# A helical minibinder against a Clostridium ATPase

The target was an ATPase from Clostridium, and the sequence used may represent a single domain of it.

Target sequence: MKVIKRDGEVENFEISKIKVSIMKASDDIDEPLNKGDISSIGDIVEEFIKKNYRDSIKSSEIHDIVVNILEKNAFKNIAKAYDRTYDKAIR

The site lay along the target's helix running through D37, S40, D43, I44, E47, F48 and K51, together with the nearby stretch from I69 to K76. It offered hydrophobic side chains bordered by charged and polar ones. The binder was an 89-residue minibinder that faced this site mainly with its helices 2 and 5.

Starting binder: PFKKIERLIKKLSLRQLLIFYMYLAVLLAGESKEAEEILEKMRKKIERVGPENVDEKELANALIKAVSHVEENPEIMEKIENFLEKQLQ

All structures here were computed, so every effect on binding is a prediction and none is a measurement. Each candidate was made from the best design so far, called the template, and was compared with it.

## The loop after helix 2 and the binder's tail

The first candidate carried L28E, in the binder's loop after helix 2, where the leucine only grazed target K51. The modelled interface improved, and this became the template. E28 also just grazed K51, but binder I19 gained packing against target D37, and binder M22 against target I44. A negative charge near a lysine is plausibly favorable, though no salt bridge appeared and the benefit may have come from helix 2 settling differently.

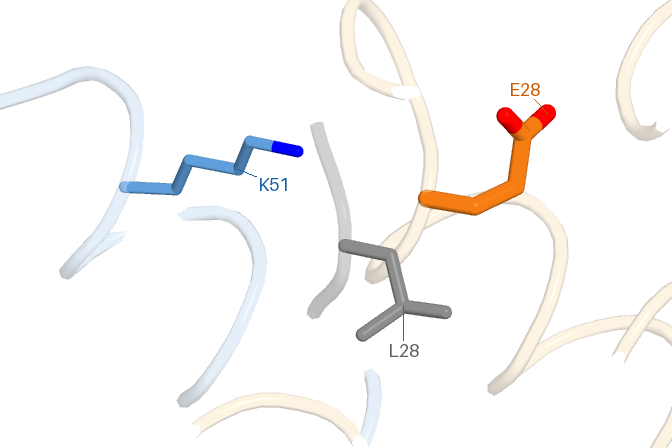
The L28E swap beside target K51, with the old side chain in gray, the new one in orange and target residues in blue. Only one of the repeated predictions is pictured each time, with dashes for its possible hydrogen bonds; the text counts only contacts that most of the models share.

Next door, A29R replaced a binder alanine whose backbone formed a hydrogen bond with target K51. The candidate was less likely to bind, by the model. The arginine lost that bond and merely brushed target F48 and K51. Its positive charge may have been unwelcome so near the lysine.

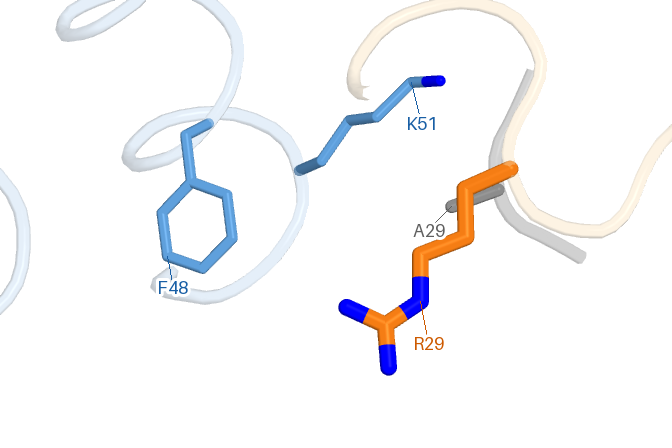
The A29R swap with target F48 and K51.

Q87I changed a glutamine near the end of the binder's helix 5 that made only faint contact with target S40. It was inferior by the score and was dropped. Isoleucine touched S40 just as faintly, so the contacts did not explain the difference.

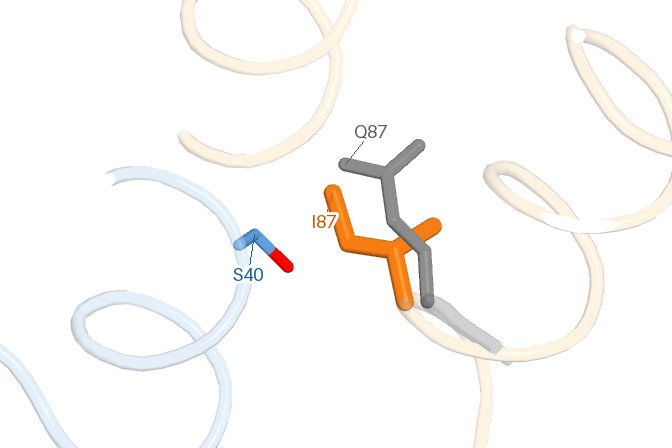
The Q87I swap next to target S40.

## Around the target's N73 loop and the hydrophobic patch

In the binder's helix 2, L18H replaced a leucine that lay at the very edge of contact with target N73. The swap was predicted to be advantageous, and it joined E28 in the template. The histidine packed against target A74. A flat ring with polar nitrogens probably suited this loop, where a small hydrophobic side chain sat beside a polar one.

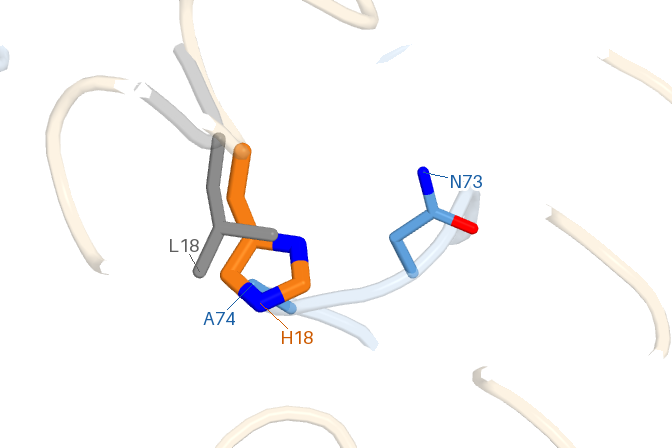
The L18H swap with target N73 and A74.

H18N then exchanged that histidine, which rested on target A74, for asparagine. The modelled interface deteriorated sharply, and H18 stayed. Asparagine lost the A74 packing and scarcely reached target N73. With leucine and asparagine both falling short, the ring's shape and reach seemed to matter more than greasiness or polarity alone.

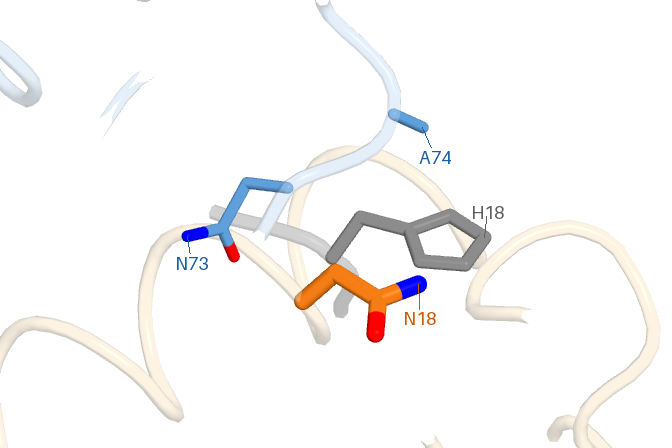
The H18N swap with target N73 and A74.

The neighboring binder residue, I19, packed against target D37 and F75, and I19V shortened it by one carbon. The model rated this candidate less likely to bind. Valine kept F75 but lost D37, suggesting that the longer side chain was needed to span the two.

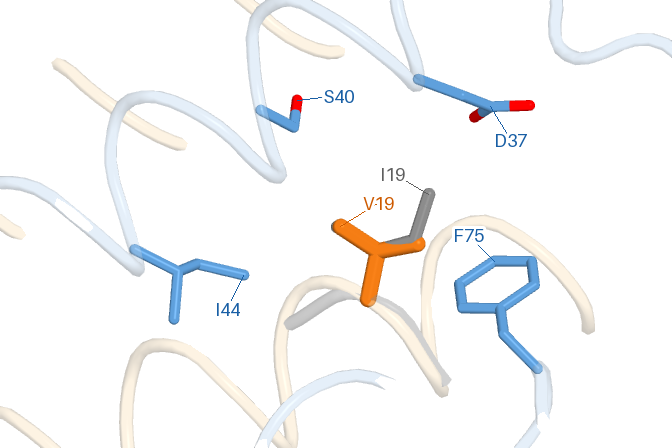
The I19V swap among target D37, S40, I44 and F75.

I46L, in the binder's helix 3, altered an isoleucine that leaned on target N73. The swap was predicted to be tolerated, with no real gain, and the template was kept. Leucine had no lasting contact with the target, so this bit of packing appeared dispensable.

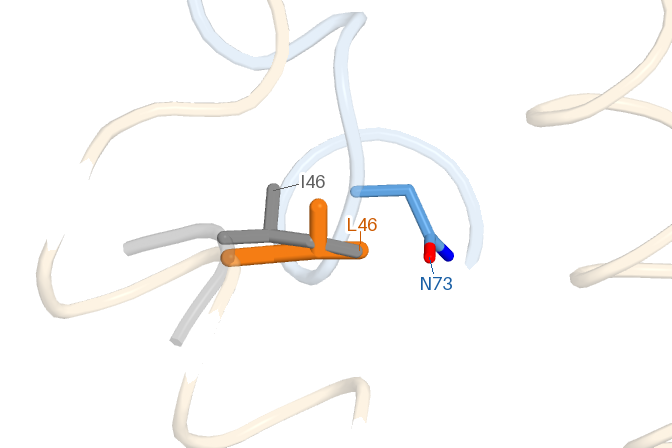
The I46L swap near target N73.

Back on helix 2, Y23R replaced a binder tyrosine that lay against target I44 and E47. It was predicted to be severely damaging. The model could no longer place the binder with confidence, so there were no new contacts to interpret. Although arginine might seem a natural partner for a glutamate, it was probably a poor substitute for a broad ring covering the hydrophobic I44.

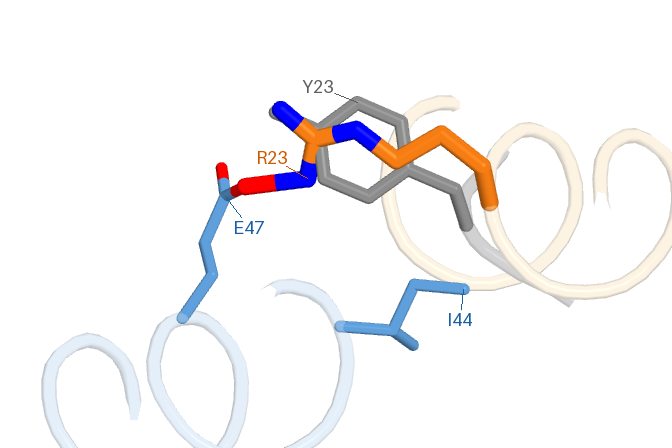
The Y23R swap with target I44 and E47.

R43Q removed a positive charge from the binder's helix 3, where the arginine had only skimmed target N73. By the score, the candidate was about level with the template and did not replace it. Glutamine skimmed target K72 instead. Both side chains were peripheral, which likely explained the indifference.

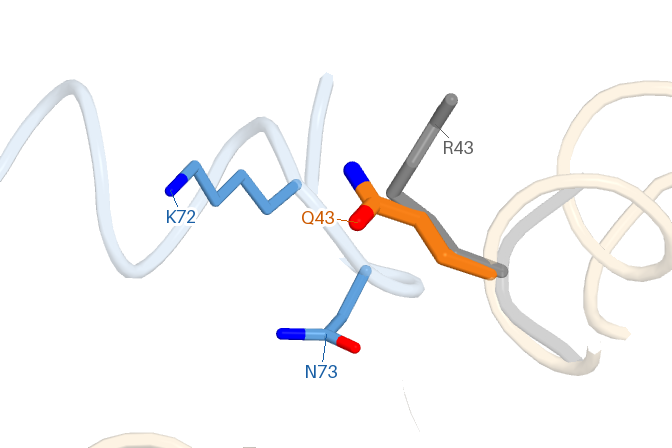
The R43Q swap near target K72 and N73.

## Along the target helix and its flanks

One candidate combined A29Y and F83S. Binder A29 had its backbone hydrogen bond to target K51, while F83, on helix 5, covered target S40, D43 and I44. The pair was far inferior by the score. Y29 held no stable contact, and S83 only grazed S40. Binder Y23 and V26 came away from target E47, and V26 lost its backbone bond to K51, although binder I19 and Q87 picked up packing on S40. Removing a large ring from I44 was a plausible cause, but neither swap was tested alone.

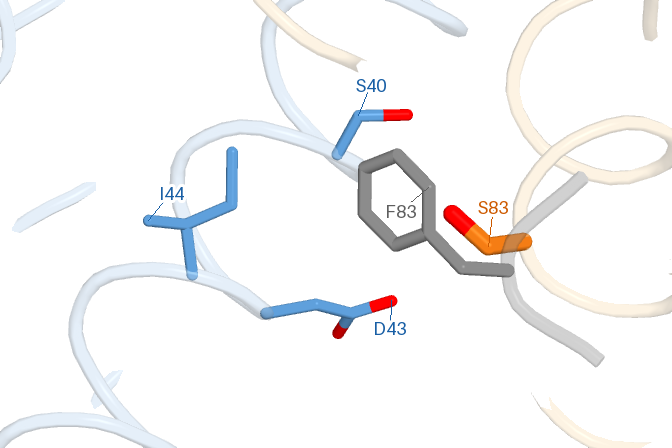
The F83S swap with target S40, D43 and I44.

Y23W and A29F were also made together, changing the binder tyrosine on target I44 and E47 and the alanine bonded to target K51. The modelled interface deteriorated. W23 stayed on I44 and hydrogen-bonded to E47, but F29 found no regular partner. Binder V26 lost both its E47 packing and its backbone bond to K51, and binder K79 lost its salt bridge to E47. There were gains too: binder R15 bonded to the backbone of target P32, and M22 packed on target N73. The bulkier pair may have shifted the binder, though the blame could not be divided.

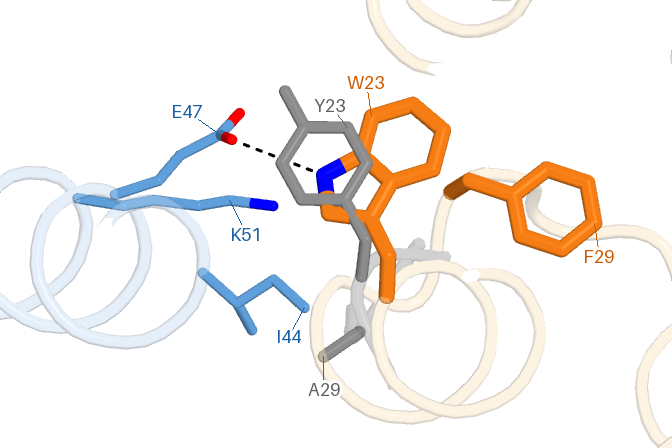
The Y23W and A29F swaps with target I44, E47 and K51.

The binder had an E47 of its own, on helix 3, with no persistent target contact, and E47Q neutralized it. This candidate was much less likely to bind, by the model. The glutamine lightly touched target K72 and K76, while binder Y23 and V26 lost their packing on the target's E47. The glutamate may have attracted those lysines from a distance, but direct contacts gave little explanation for so large an effect.

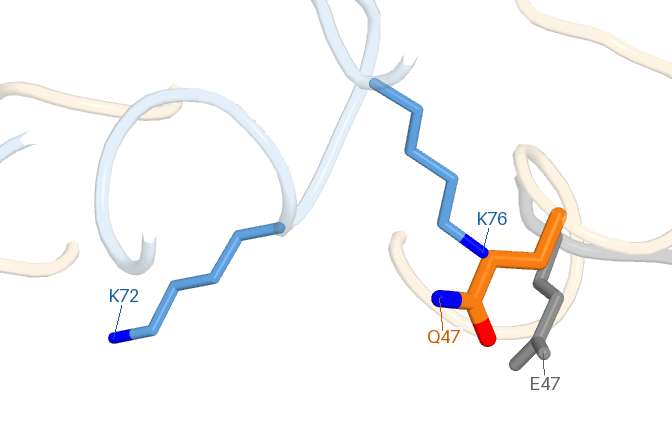
The binder's E47Q swap near target K72 and K76.

R15G and L27S together altered both ends of the binder's helix 2. R15 had packed on target D37 and F75 and formed a salt bridge with D37. L27 had packed on target E47 and bonded through its backbone to K51. The combination was predicted to be highly damaging, and no reliable binding pose emerged. Two likely anchors were removed at once, and glycine can also destabilize a helix, so their separate importance remained unknown.

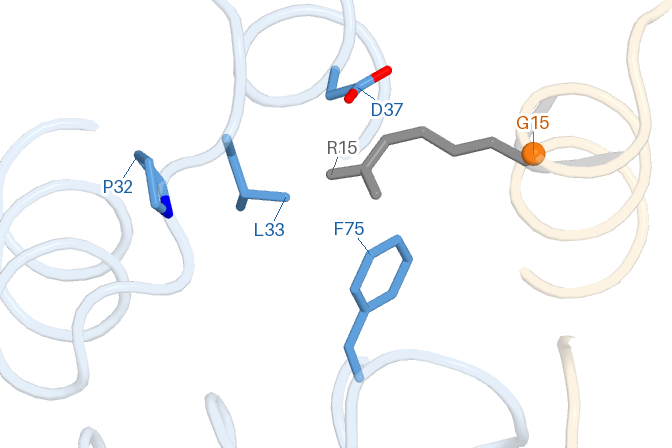
The R15G swap, with the variant laid onto the earlier design's pose, beside target P32, L33, D37 and F75.

On helix 5, K86P replaced a binder lysine that hydrogen-bonded to target S39 and formed a salt bridge with target D43. The modelled interface deteriorated badly. Proline kept neither interaction, and a new hydrogen bond from binder Q87 to target S40 did not compensate. Besides removing the charge pair, proline may have distorted the end of the helix.

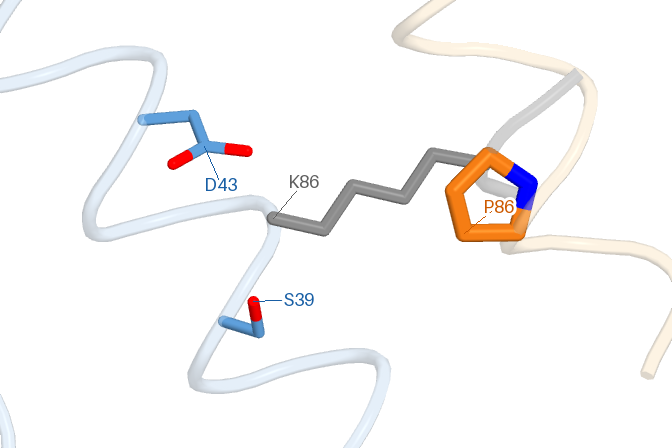
The K86P swap with target S39 and D43.

M22V was paired with A29W. Binder M22, in the middle of helix 2, reached target I44, I69 and F75, and A29 had its backbone bond to target K51. By the score, the result was far inferior. W29 preserved that bond, while V22 packed on I44 and N73 but lost I69 and F75. Binder H18 also came off target A74. Valine was probably too short to fill the hydrophobic patch, although the tryptophan could have contributed.

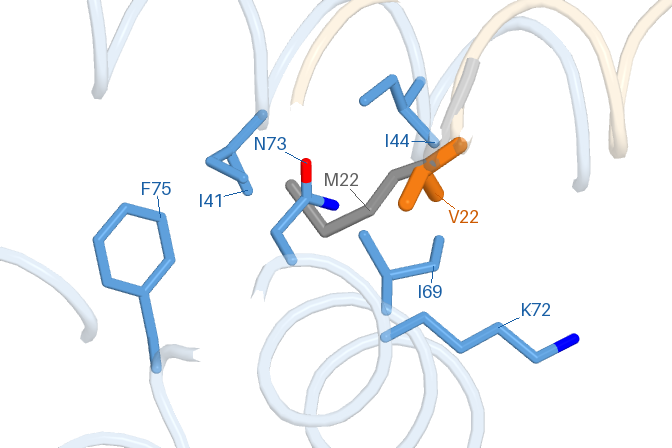
The M22V swap among target I41, I44, I69, K72, N73 and F75.

I46M revisited the binder's helix 3 isoleucine that rested on target N73. The predicted likelihood of binding was essentially unchanged, and the template stood. Methionine maintained the N73 packing. Since leucine had lost it with equally little effect, this contact seemed to count for little.

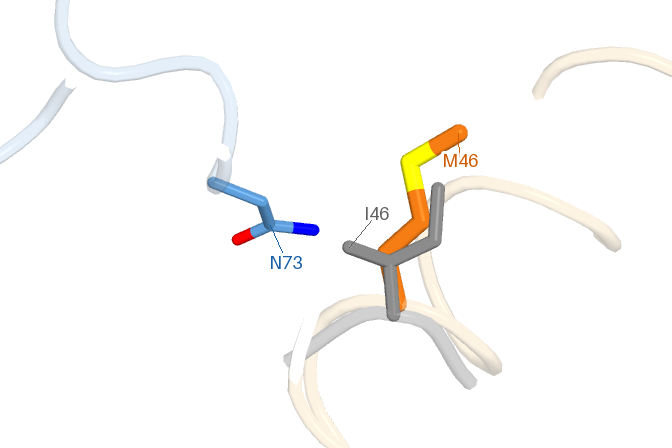
The I46M swap near target N73.

A29P and Q87M were combined, replacing the binder alanine bonded to target K51 and the glutamine that brushed target S40. The candidate was superior by the score and became the template. P29 made no sustained contact, and M87 still only brushed S40. Elsewhere, binder H18 gained packing on target F75, and M22 on target I41 and N73. Binder Y23 and V26 lost their packing on target E47, and V26 its backbone bond to K51. Proline may have stiffened the loop and seated helix 2 more snugly on the hydrophobic patch, but neither swap could be credited alone.

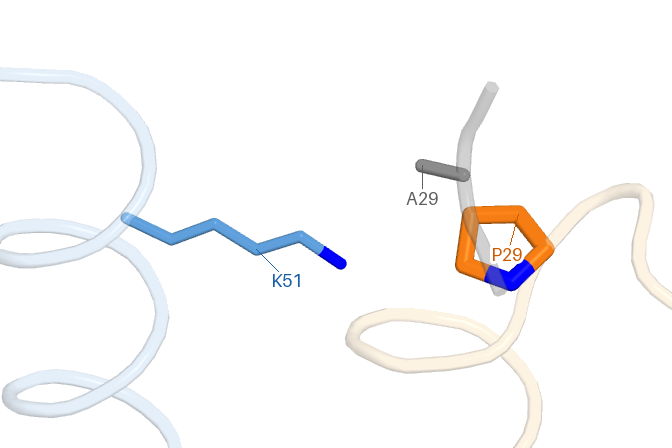
The A29P swap beside target K51.

## The whole interface

That last template was the best design overall. It carried L18H, L28E, A29P and Q87M, had a confidently predicted interface, and was far more likely to bind than the starting design, by the model.

Final binder: PFKKIERLIKKLSLRQLHIFYMYLAVLEPGESKEAEEILEKMRKKIERVGPENVDEKELANALIKAVSHVEENPEIMEKIENFLEKMLQ

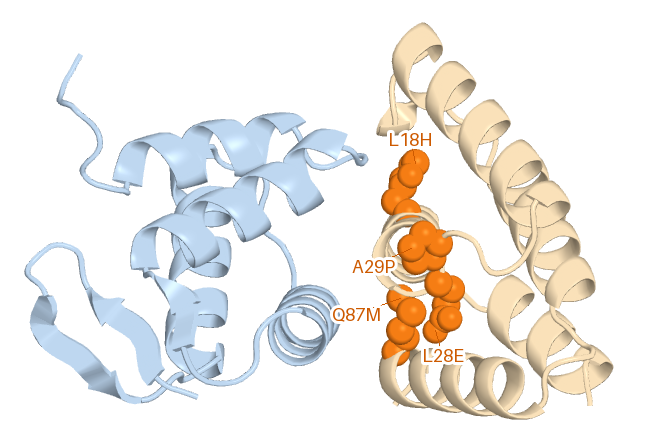
The whole final complex, with the target in pale blue, the binder in pale orange and side chains that differ from the start as orange spheres.

The predictions favored a binder whose helix 2 covered the target's I41, I44, F48, I69 and F75. On the binder, that meant isoleucine over valine at 19, a long hydrophobic side chain at 22, tyrosine at 23, and hydrophobic residues at 26 and 27, with F83 from helix 5 also resting on target I44. Histidine was the best of the residues tried at 18, against target A74 and F75. At the edges, binder R15 and K86 paired with target D37 and D43, and glutamates were favored at binder positions 28 and 47, near target lysines. The support for binder positions 15, 22, 27 and 83 came from contacts and paired swaps, so it was less direct.

The predictions argued against shortening the central side chains, putting arginine at binder position 23, or placing proline at 86. Arginine at 29 was unfavorable, as was every pair that put an aromatic there, whereas proline at 29 was favored in company with M87. Binder positions 43 and 46 accepted the swaps tried and looked like the places with the most freedom.